Engineer: The target is human BTB/POZ domain-containing protein 19 (BTBD19): MEPLGLVVHGKAEPFSAALRSLVNNPRYSDVCFVVGQERQEVFAHRCLLACRCNFFQRLLGTEPGPGVPSPVVLSTVPTEAFLAVLEFLYTNSVKLYRHSVLEVLTAAVEYGLEELRELCLQFVVKVLDVDLVCEALQVAVTFGLGQLQERCVAFIEAHSQEALRTRGFLELSAAALLPLLRSDKLCVDEAELVRAARSWARVGAAVLERPVAEVAAPVVKELRLALLAPAELSALEEQNRQEPLIPVEQIVEAWKCHALRRGDEARGAPCRRRRGTLPREHHRFLDLSFK

The starting minibinder is: SKIVFIRIWAWRHSPERIIRYAWEEAREYAEEGYEVWIFIRGGSEEELRRIFEALKELLEKAGLKVRIEIKDGTIWIEARE

Analyst: All structures and binding effects here are computed, not measured.

Engineer: Does I3→P/H13→W/Y29→W reduce the binder's affinity?

Analyst: Yes, predicted affinity falls sharply. In the first strand, I3 packs against target L59 and forms backbone hydrogen bonds with P71 and V73. Proline, lacking an amide hydrogen, loses these, and the pose shifts. Helical W29 trades a hydrogen bond to target R39 for packing, while loop position 13 stays peripheral. Broken strand pairing is the likeliest cause, though it isn't isolated.

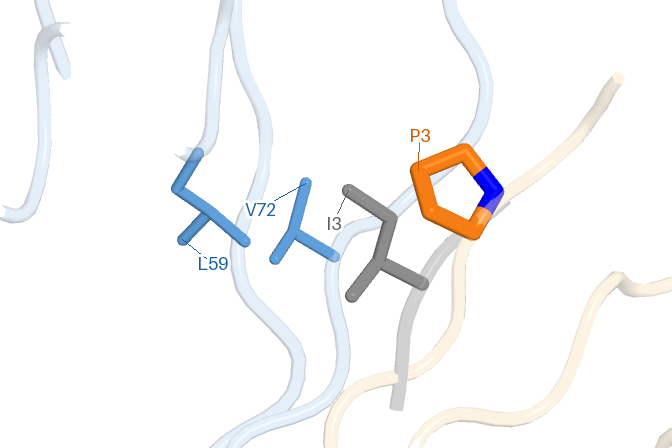
I3→P near target L59 and V72, with the old side chain gray, the new orange and target residues blue. The close-ups each come from a single predicted structure, whose polar contacts are dashed; a bond that most other predictions lack is treated as absent in the text.

Engineer: Is A10→L/R41→Y/S44→T enhancing, neutral or detrimental?

Analyst: Slightly enhancing in the prediction, so it becomes the running best. On the second strand, Y41 replaces arginine's salt bridge to target E110 with a hydrogen bond, and packs against T142 as well as F143. The ring may suit this partly nonpolar patch, though the two loop substitutions, with little or no target contact, could contribute.

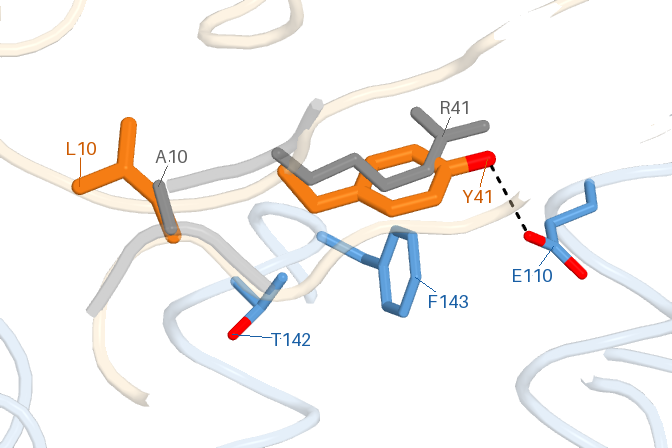
R41→Y and A10→L with target E110, T142 and F143.

Engineer: Is W9→F/L10→A/E45→L worse at binding than the running best?

Analyst: No, they're predicted to be comparable, and the running best stays. First-strand W9 rests against target T106 and F143, which the smaller phenylalanine only grazes. A10 and L45 make no steady contact. Small gains elsewhere may compensate.

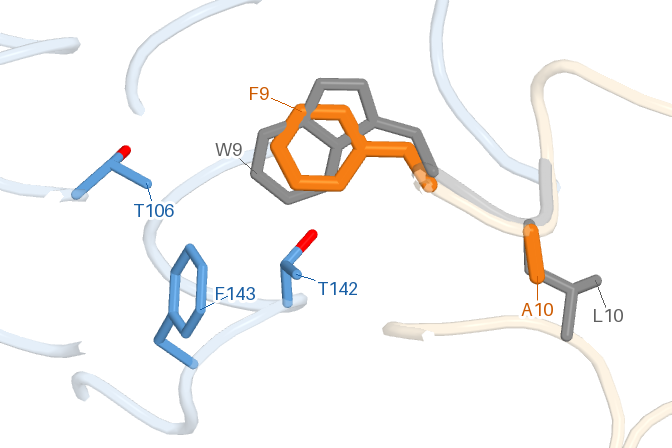
W9→F and L10→A with target T106, T142 and F143.

Engineer: Does L10→A/W76→Y lower affinity?

Analyst: No, it raises predicted affinity, and both substitutions carry forward. Loop position 10 gives up a glancing contact with target L208, and position 76, on the fourth strand, has no steady target contact with either ring. The contacts don't explain the gain.

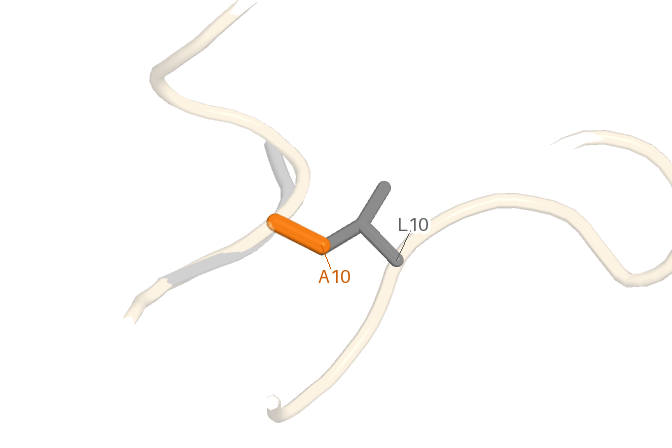
L10→A, with no target residue close enough to draw.

Engineer: How would you classify R7→K/Y76→W/E78→D?

Analyst: Strongly detrimental to modelled binding. First-strand R7 forms salt bridges with target E103 and E110, whereas lysine keeps only the latter. Shortening fourth-strand E78 to aspartate loses its bridge to target R58. Reach and geometry may matter beyond charge, but position 76 also reverts, so the blame can't be divided.

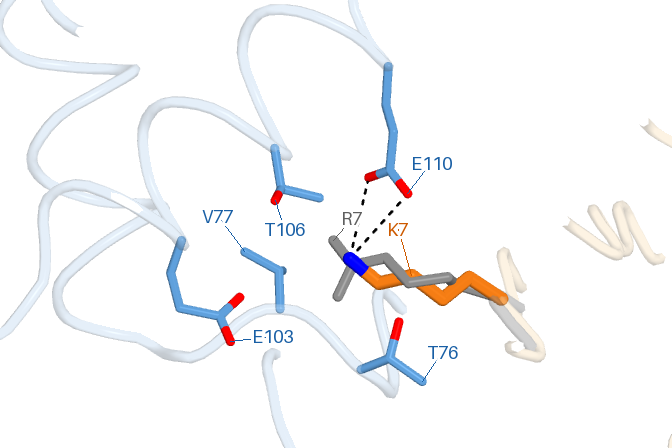
R7→K with target T76, V77, E103, T106 and E110.

Engineer: Is R12→K/E35→Y/Y76→W a weaker binder than the running best?

Analyst: Yes, it's predicted to be weaker. Loop position 12 skims target V207 and L208 either way, and second-strand Y35 only brushes target T62. Binder W9 loses its packing against target T142, but no clear cause emerges.

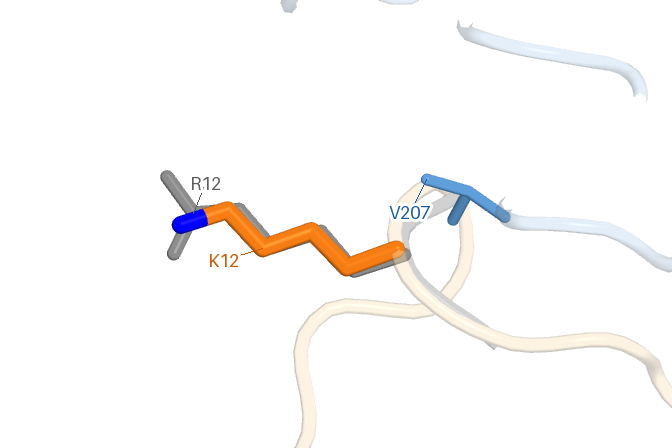
R12→K beside target V207.

Engineer: Does Y21→R/E35→I/Y76→W reduce affinity?

Analyst: Yes, slightly, in the prediction. R21 on the first helix just reaches target T76, while I35 and W76 make no steady contact. Binder E78 loses its salt bridge to target R58, which may contribute, as may the reversion at 76.

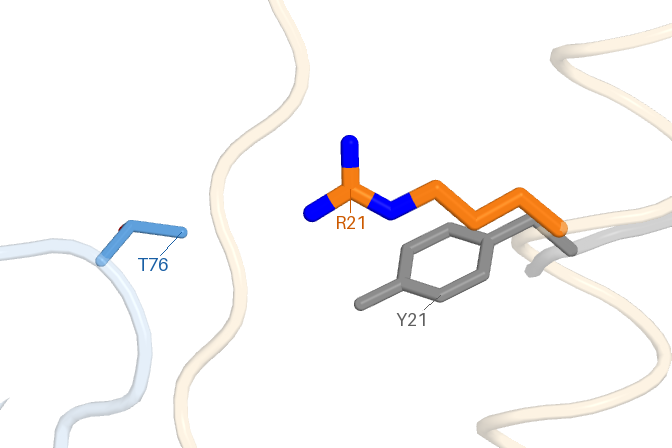
Y21→R beside target T76.

Engineer: Is H13→W/Y76→W enhancing, neutral or detrimental?

Analyst: Detrimental, as computed. The bulkier loop residue W13 only grazes target L208, and binder R17 loses a salt bridge while E16 gains one. Every variant restoring W76 fares worse, suggesting that tyrosine is preferable there, although that substitution never appears alone.

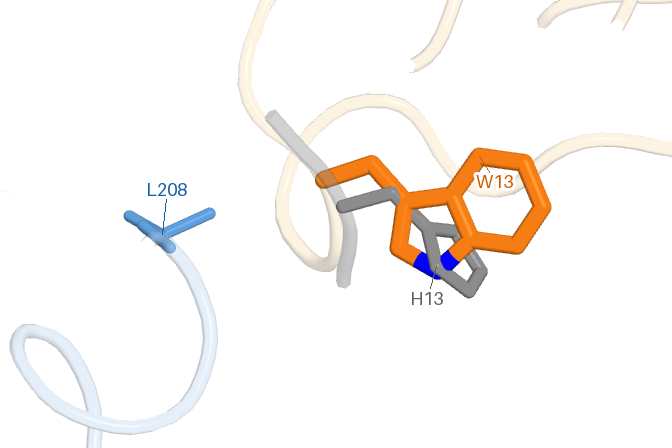
H13→W beside target L208.

Engineer: Is F39→R/F52→L/R67→E/I68→V worse than the running best?

Analyst: No, it's predicted to bind better, and all four are kept. On the binder's second strand, F39 has no steady contact, but arginine lies against target F55 and hydrogen-bonds to the backbone of E110. Its long stem and polar tip plausibly serve both roles. The other three make no steady target contact, yet could act through the fold.

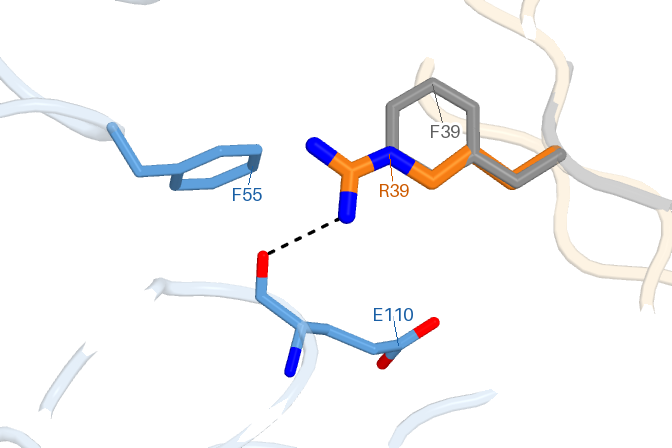
Binder F39→R with target F55 and E110.

Engineer: Does I3→F/E47→M/R50→E weaken binding?

Analyst: No, predicted affinity is about the same, so the variant isn't kept. F3 preserves the packing against target L59 and the backbone pairing, suggesting room for a larger hydrophobic residue. In the second helix, M47 loses a salt bridge to target R210 and position 50 stays out of contact. New hydrogen bonds from binder W11 and S14 may offset the losses.

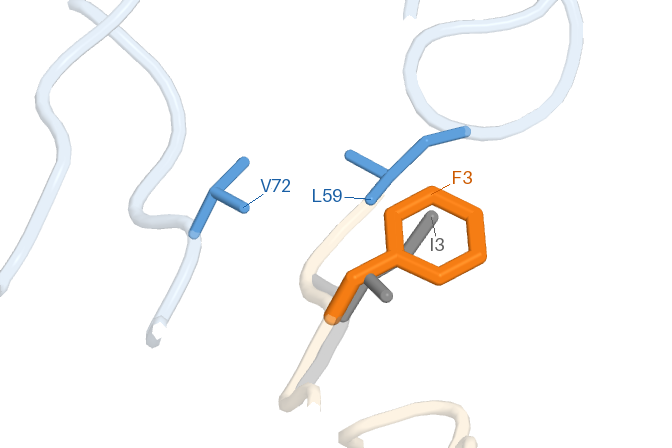
I3→F with target L59 and V72.

Engineer: How would you classify E45→P?

Analyst: Neutral for predicted affinity, leaving the running best unchanged. Neither residue steadily contacts the target. Position 45 begins the second helix, where proline is often tolerated.

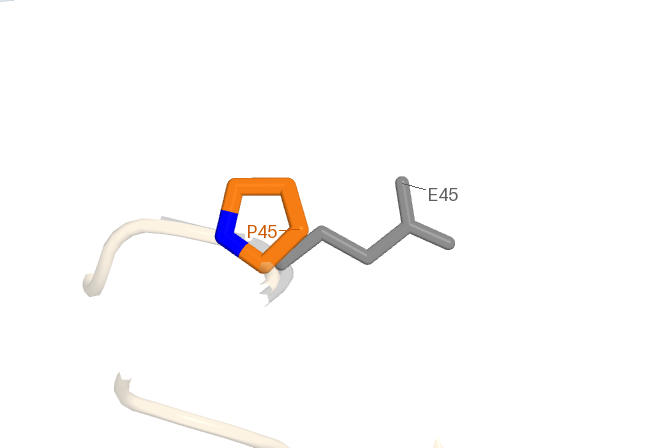
E45→P, with no target residue near enough to show.

Engineer: Is F5→W/W37→Y/R39→F worse at binding?

Analyst: Yes, far worse in the prediction. Second-strand W37 covers target F55, R58 and L59, and tyrosine holds none of them. Binder F39 also forfeits arginine's contacts, and E78 loses its salt bridge. W5 retains the first strand's backbone pairing and its packing against target F55 and L74, so the second-strand losses seem the likelier cause.

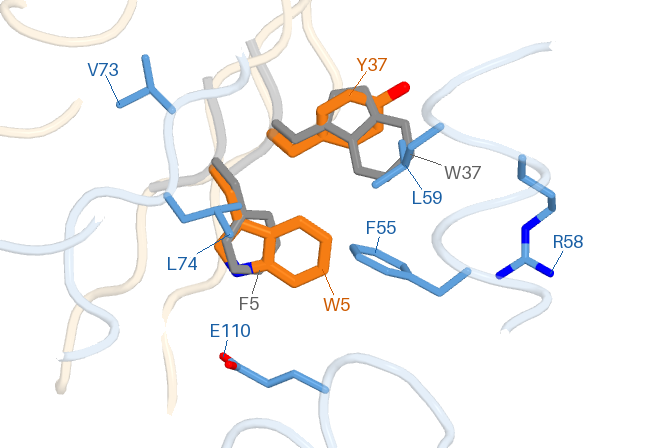
F5→W and W37→Y with target F55, R58, L59, V73, L74 and E110.

Engineer: Does W37→F alone reduce affinity?

Analyst: Yes, it reduces computed affinity. Phenylalanine still reaches target L59 but loses F55 and R58. This isolates position 37 and, together with the tyrosine variant, suggests that a single ring is too small to span the patch.

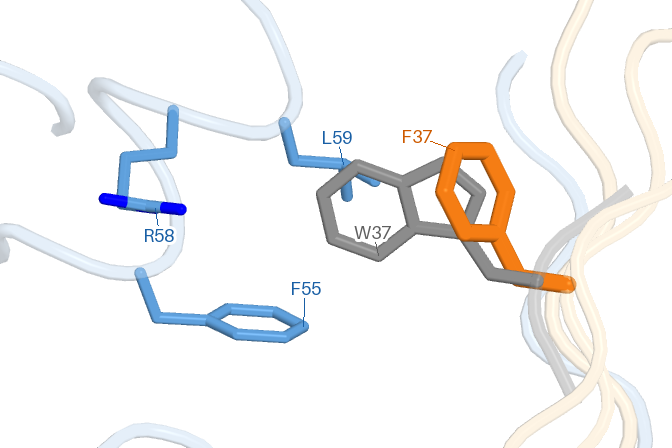
W37→F with target F55, R58 and L59.

Engineer: Is K2→T/V36→I/R50→E enhancing, neutral or detrimental?

Analyst: Slightly enhancing, as modelled, and all three carry forward. Near the binder's N-terminus, K2 leans on target P71, whereas T2 sits against S70 and V72. Binder Y34 gains a hydrogen bond to the backbone of target P71, though binder R39 loses its packing against F55. The compact threonine may fit better here, but indirect effects of I36 and E50 remain possible.

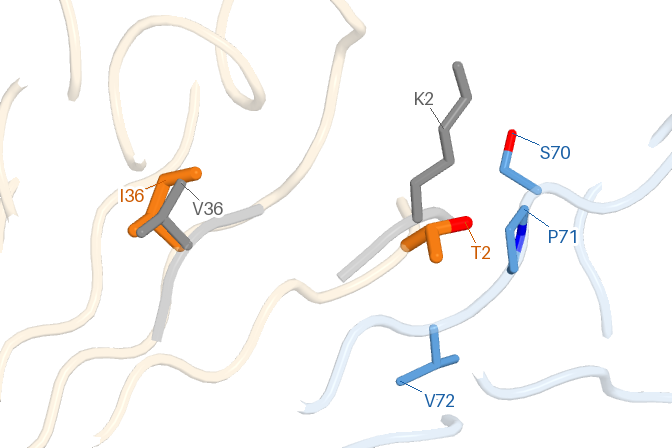
K2→T and V36→I with target S70, P71 and V72.

Engineer: Is V4→M worse than the running best?

Analyst: No, predicted binding is comparable, and valine stays. Both first-strand side chains pack against target V73, so the extra length appears to add little.

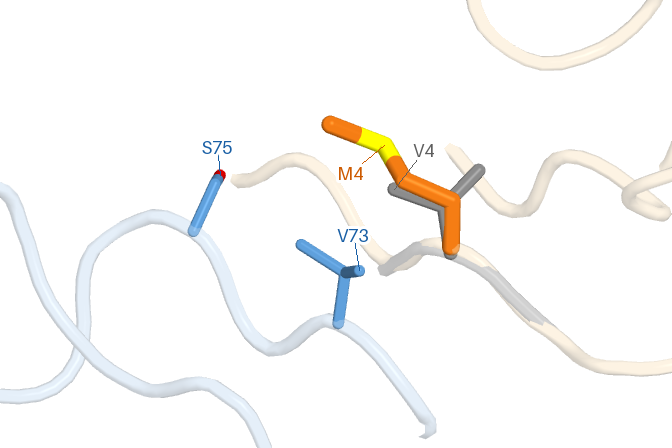
V4→M with target V73 and S75.

Engineer: Which design is best overall?

Analyst: The one carrying K2→T/V36→I/F39→R/R41→Y/S44→T/R50→E/F52→L/R67→E/I68→V/W76→Y. It has a confidently modelled interface and is predicted to bind far better than the start: STIVFIRIWAWRHSPERIIRYAWEEAREYAEEGYEIWIRIYGGTEEELREILEALKELLEKAGLKVEVEIKDGTIYIEARE

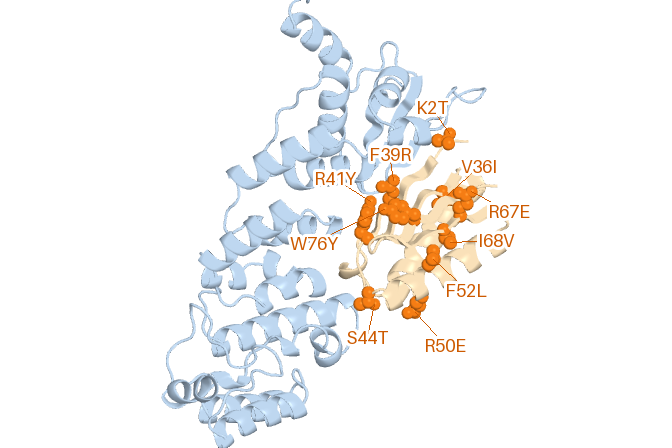
The final complex, with the target pale blue, the binder pale orange and side chains that differ from the start as orange spheres.

Engineer: What does this target want from a binder?

Analyst: The predictions favor a first strand whose backbone pairs with target V73 and S75, with hydrophobic side chains at binder positions 3 to 5. Further along, binder R7 engages target T76 and E110, an aromatic at 9 faces target T106 and F143, and W11 lies against target Q138, T142 and S173.

On the second strand, the clearest preference is tryptophan at 37, spanning target F55, R58 and L59. Binder R39 and Y41 hydrogen-bond to target E110, and binder E78 pairs with target R58. These and the noncontacting Y76 appear favorable, though their support comes from combined substitutions.

The predictions argue against smaller rings at 37 and, less directly, against proline at 3 or shorter charged side chains at 7 and 78.